User: A lone tryptophan sits in a loop of my target, a transposase IS66 C-terminal domain-containing protein from the Bacillus cereus group. What does the surface around it want from a nanobody?

Target: MFSNTPRGARGSAIMYSVVETAKENNLSPYHYLLYLFETLPNIDLNNKEEIDKVLPWSTELPPRCRLPKKVK

Starting nanobody: QVQLVESGGALVQPGGSLRLSCAASGFTSSFTLDRWYRQAPGKEREWVATIGSLVGNIAYEDSVKGRFTISRDDARNTVYLQMNSLKPEDTAVYYCAKLEIDYSSRYVYASWGQGTQVTVSS

A model of the two together, with the target as the first chain:
Amino acid sequence: MFSNTPRGARGSAIMYSVVETAKENNLSPYHYLLYLFETLPNIDLNNKEEIDKVLPWSTELPPRCRLPKKVK
Amino acid sequence: QVQLVESGGALVQPGGSLRLSCAASGFTSSFTLDRWYRQAPGKEREWVATIGSLVGNIAYEDSVKGRFTISRDDARNTVYLQMNSLKPEDTAVYYCAKLEIDYSSRYVYASWGQGTQVTVSS
């Protein structure tokens, strides 16, 4: 019952928040999470521009993170 | 905002061990990334280790791999750096840093501690 520990419960809440926010920004949660995992270990914490680029509302996310827009 | 306070820095002989602590006051609701950096006198600050809150992603700078271990205790809101087999070149001020992303409020903040001195000398 590893997911029932206080740490597991917090991890699940964080994951849910990231996934829901990705969806709200028309992103694939899967590709967005992969991008975060690849990018965050080396990000420069003194560089706000670099940090801003990995946020779900950034216009500079890799195209594979974005879901197709619907045509009117 | 989170306040970070490092502790555990000391004078130690080569080959010795120390454990640094980075205590955070406050709670982050979404995502965090925790790091240790160090800065030797007259040198640029350099990255040492990283631990991510979601995936337990852990990475180390090459010169410390196998000797240093980063860990986190979420219940105490504290990040640790266990330093073994210390060498004179590890002498530096060690800083912790935390990146917080609150996805629901779209809040992003990077916090730094004031530093703790580690000296490795005979």

Model: Every structure and binding outcome here comes from computational prediction, not measurement. Numbering runs sequentially along each chain, without an antibody scheme. Each round makes replacements in the incumbent, the best design so far, and is compared with it.

User: If we swap in T32A/L33D, does the binder hold onto the target any differently?

Model: Yes, it is predicted to lose hold. In CDR1, L33 rests against target L40, while T32 has no steady partner. The variant cannot be placed reliably. A charge beside leucine is plausibly costly, but the two replacements are not separated.

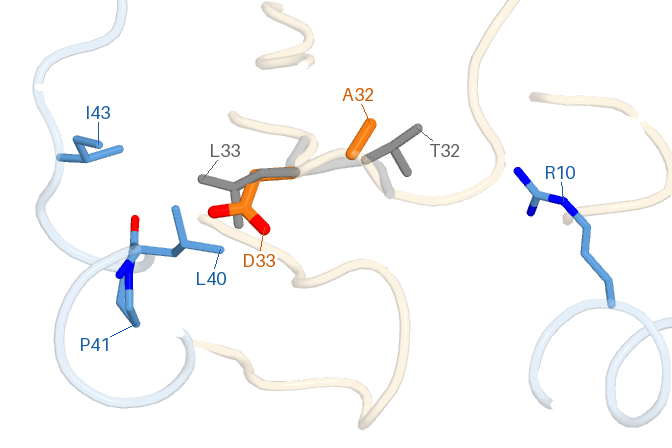
T32A/L33D on the earlier pose near target L40, P41 and I43, with old side chains gray, new ones orange and target residues blue. Here and below, any dashes link polar atoms that lie close in one sampled model; the description keeps to bonds found in a majority of the models.

User: How does R106I stack up against the incumbent?

Model: Behind it in predicted binding. R106 in CDR3 lies against that tryptophan, target W57. With isoleucine the binding position is uncertain; perhaps a short, branched side chain cannot cover the ring as arginine does.

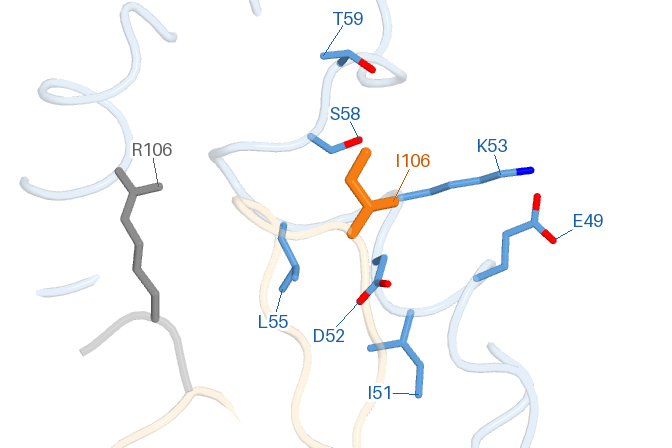
R106I on the earlier pose, with target I51, D52 and L55.

User: Would I101V be worth keeping?

Model: No, predicted binding declines. I101 in CDR3 touches target L55, and the variant has no dependable pose. Valine is one carbon smaller and may fall short of that leucine.

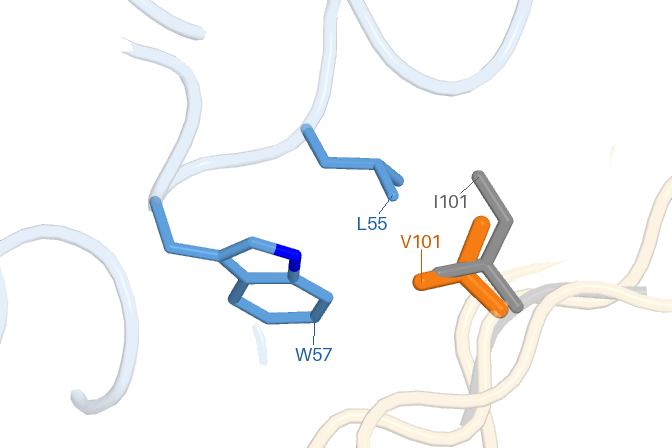
I101V with target L55 and W57.

User: What's the verdict on R106Y?

Model: Unfavourable, with weaker computed binding. Tyrosine can in principle stack on tryptophan, yet no convincing arrangement replaces the arginine's contact with target W57. Since isoleucine also loses, arginine's reach or charge may matter.

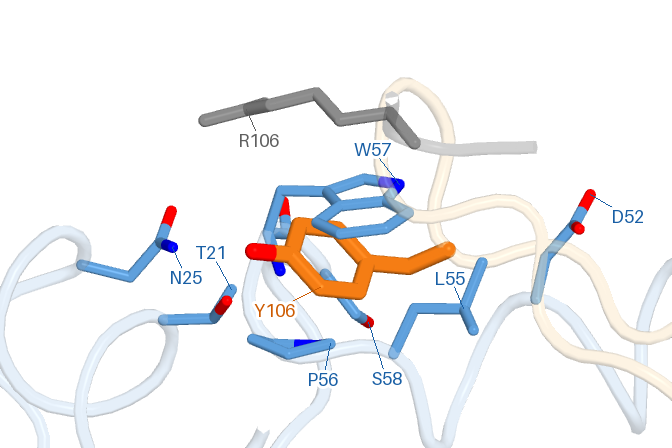
R106Y on the earlier pose, with target D52, P56 and W57.

User: Might Y103D bind more poorly?

Model: Yes, poorer binding is expected. Y103 in CDR3 nestles against target V18 and T21, on a helix, and P56, in a loop. The variant's placement is unresolved, but a small, charged side chain probably suits this largely nonpolar patch badly.

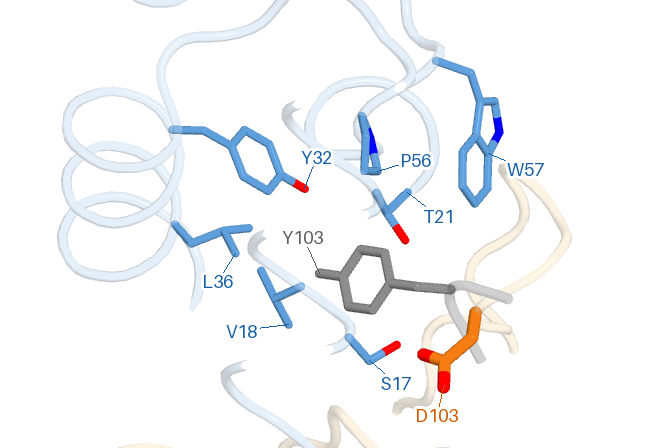
Y103D on the earlier pose, with target V18, T21 and P56.

User: Can you tell me whether T28D/R35H damages the interface?

Model: Yes, binding likely suffers, going by the prediction. In CDR1, T28 hydrogen-bonds to target R10. Binder R35 hydrogen-bonds to the backbone of target L40, P41 and I43 and leans on I43 and L45. The variant finds no reliable fit. Histidine may be too short for those bonds, though either replacement could be responsible.

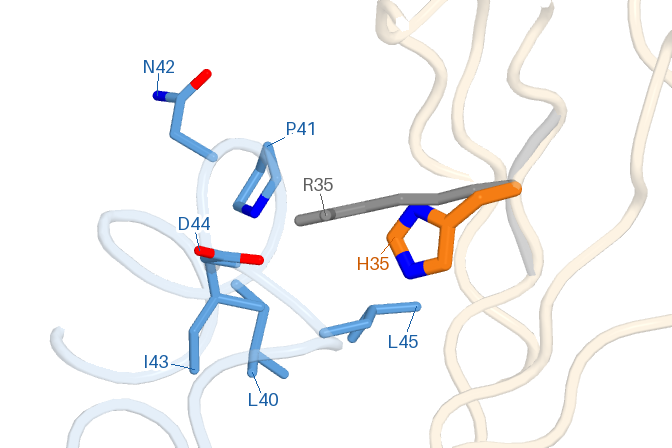
R35H on the earlier pose, with target L40, P41, I43 and L45.

User: Does swapping in L99I change the binder's hold?

Model: Yes, its modelled hold weakens. L99 in CDR3 meets target L45 and I51, whereas the variant has no clear docking position. Isoleucine is equally large but branches nearer the backbone, suggesting that shape matters here.

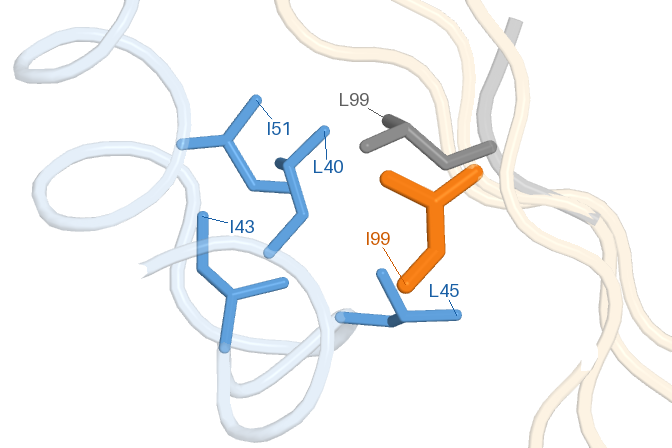
L99I on the earlier pose, with target L45 and I51.

User: How does V108I compare with the incumbent?

Model: It falls behind in predicted binding. V108 in CDR3 presses on target L55. The extra carbon may crowd that contact, although the variant's geometry is too uncertain to show it.

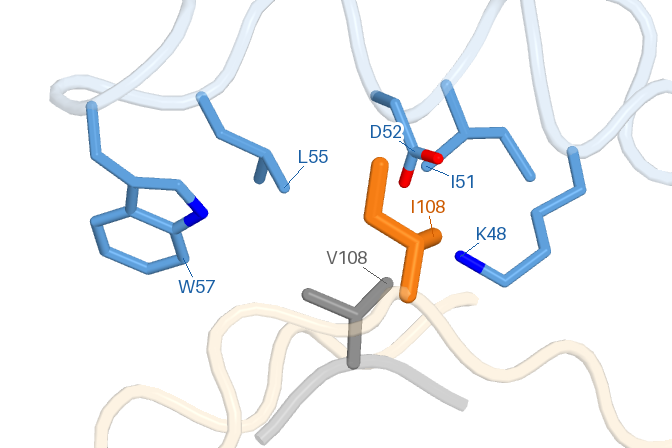
V108I on the earlier pose, with target I51, D52 and L55.

User: If F31P/N57E were adopted, would it be worth keeping?

Model: No, computed binding declines, so the starting design remains the incumbent. F31 in CDR1 contacts target L40, and N57 in CDR2 contacts target F37. No trustworthy pose emerges afterwards. Losing an aromatic ring, constraining the backbone or placing charge beside phenylalanine could each contribute.

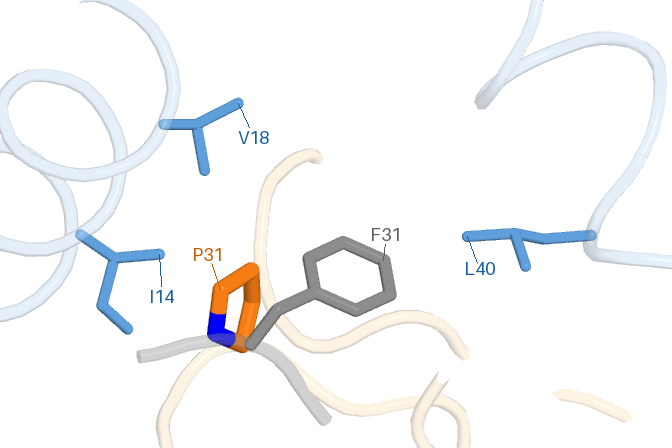
F31P on the earlier pose, with target I14, V18 and L40.

User: What's the verdict on Y103F?

Model: Strongly favourable: predicted binding improves greatly, and this becomes the incumbent. The ring keeps its contacts with target V18, T21 and P56, while binder F31 gains one with target I14. Only a hydroxyl is removed, so the patch probably prefers a ring with no polar group to bury. That also fits the aspartate result.

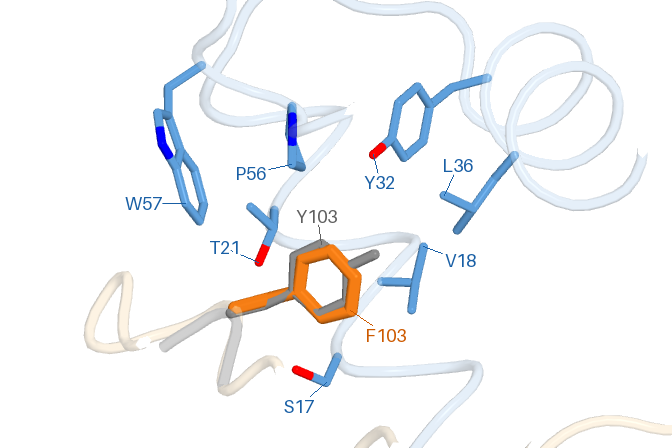
Y103F with target V18, T21 and P56.

User: Might F103L/R106Y be expected to bind more poorly?

Model: Yes, far poorer binding is expected. The incumbent's F103 fits against target V18, T21 and P56, and its R106 against target W57; the variant has no settled placement. Leucine may underfill the ring's space, but R106Y already loses alone, so leucine's share is unknown.

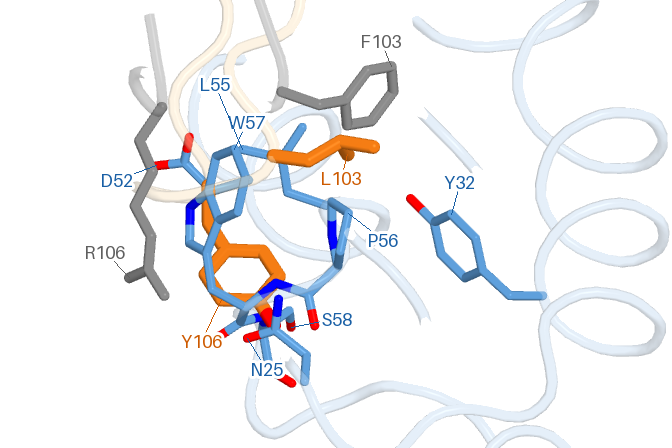
F103L/R106Y on the earlier pose, with target Y32, P56 and W57.

User: Does G52I damage the interface?

Model: No, it is predicted to benefit binding, and it carries forward. G52 in CDR2 has no steady contact, while isoleucine reaches target F37 and P41, plausibly filling a nonpolar gap. Binder F31 and V55 also pick up contact with target F37, and binder L33 with target L45. The salt bridge from framework D74 to target R10 drops out in this model.

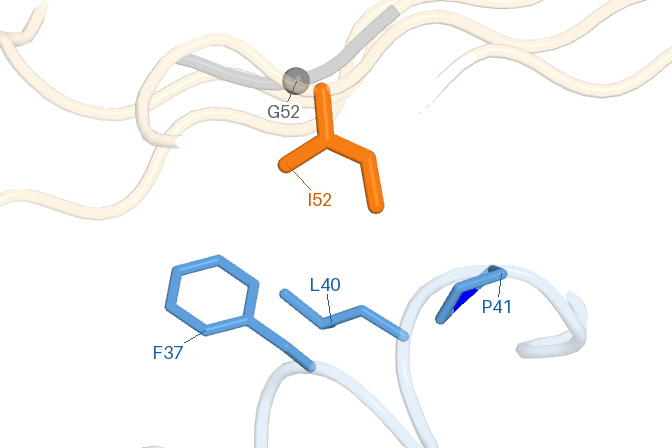
G52I with target F37, L40 and P41.

User: With L54P/Y109A, does the binder hold on any differently?

Model: Yes, it is predicted to hold on better, and both replacements join the incumbent. In CDR2, P54 keeps leucine's contacts with target G11, I14 and M15 but gives up F37. Position 109 in CDR3 has no steady contact before or after. Binder F31 and V55 gain target M15, and binder F103 gains a backbone hydrogen bond to target T21. Proline may steady its loop, but neither replacement can be credited alone.

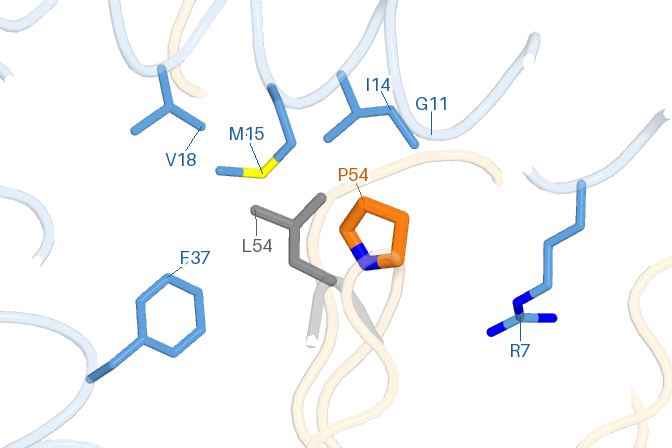
L54P with target G11, I14, M15 and F37.

User: How does S30F stack up?

Model: Roughly level in predicted binding, so the incumbent stays. Serine and phenylalanine both merely graze target I14 from CDR1, suggesting that the ring finds little to cover. Binder I52 loses contact with target P41, and the hydrogen bond to target T21 disappears, with no clear net cost.

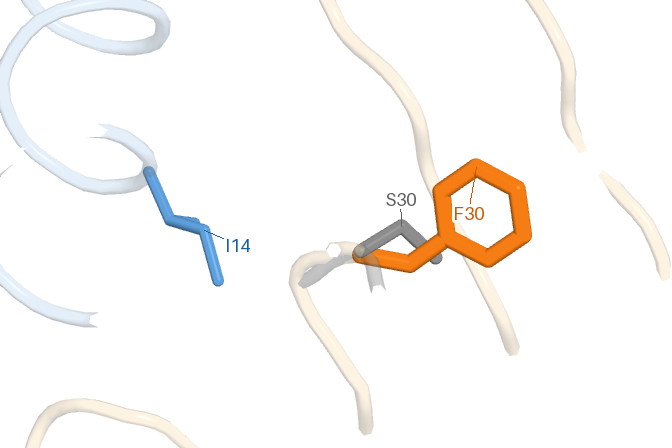
S30F with target I14.

User: Would S30M/I101F be worth adopting?

Model: No, predicted binding declines sharply. M30 still only brushes target I14. Binder F101 keeps target L55 and adds L40, and binder F103 gains target W57. However, binder F31 loses target I14, and the hydrogen bond to target T21 goes. The bulky ring may shift the fit, but the replacements are not separated, and these contacts do not explain so large a drop.

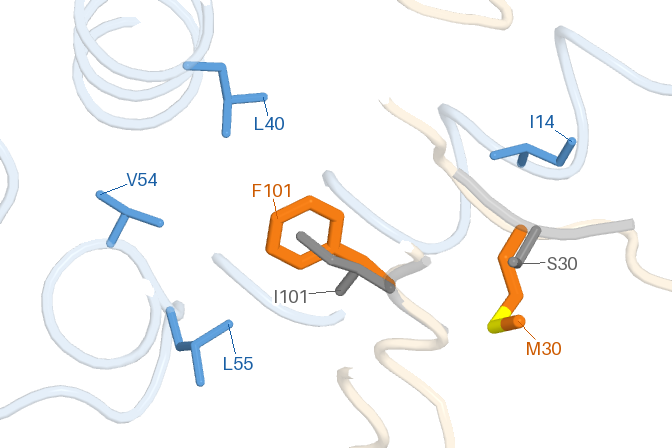
S30M/I101F with target I14, L40 and L55.

User: What's the verdict on L99I in the current incumbent?

Model: Very unfavourable, with much weaker modelled binding. Leucine again sits against target L45 and I51, and isoleucine again leaves the pose uncertain. Losing in both backgrounds supports the inference that this spot needs leucine's shape.

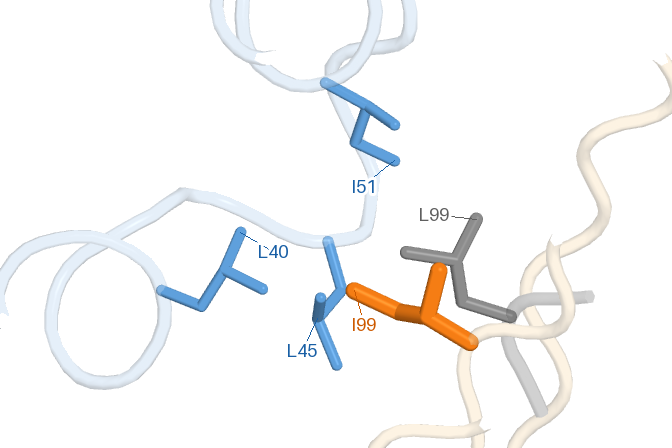
L99I on the earlier pose, with target L40, L45 and I51.

User: Which design ranks best overall?

Model: The one carrying G52I/L54P/Y103F/Y109A. Its predicted binding is far better than the start's, and its interface is modelled with confidence.

Its sequence: QVQLVESGGALVQPGGSLRLSCAASGFTSSFTLDRWYRQAPGKEREWVATIISPVGNIAYEDSVKGRFTISRDDARNTVYLQMNSLKPEDTAVYYCAKLEIDFSSRYVAASWGQGTQVTVSS

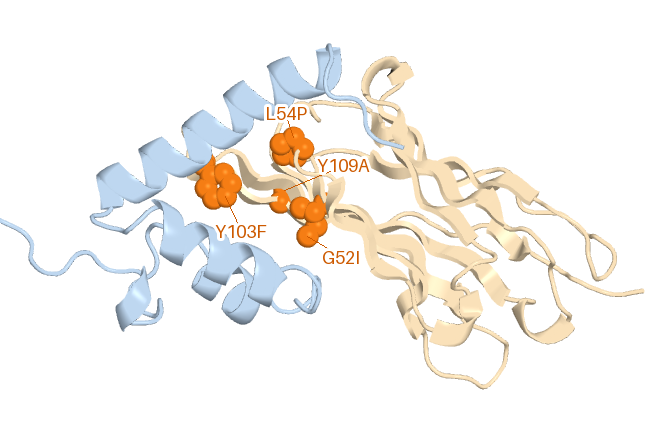
The whole final complex, with the target pale blue, the binder pale orange and side chains that differ from the start as orange spheres.

User: So what does this target want from a binder?

Model: The predictions favour closely fitted nonpolar side chains. In CDR3, that means phenylalanine at 103 against target V18, T21 and P56, leucine at 99 against target L45 and I51, and isoleucine at 101 with valine at 108 against target L55. Arginine at 106 is preferred beside target W57.

In CDR2, isoleucine at 52 covers target F37, L40 and P41. Binder F31, L33, P54 and V55 extend that nonpolar cover across target I14, M15, F37, L40 and L45, though their individual worth is not isolated. Polar anchors complete the final model: binder R35 bonds to the target backbone, framework W112 bonds to target N46, and framework D74 again pairs with target R10.

The predictions argue against charge or a hydroxyl at binder position 103, isoleucine or tyrosine at 106, and even small changes of size or branching at 99, 101 and 108. They favour added bulk where it appears to fill a gap, as at 52, and show no gain from it at the edge, as at 30.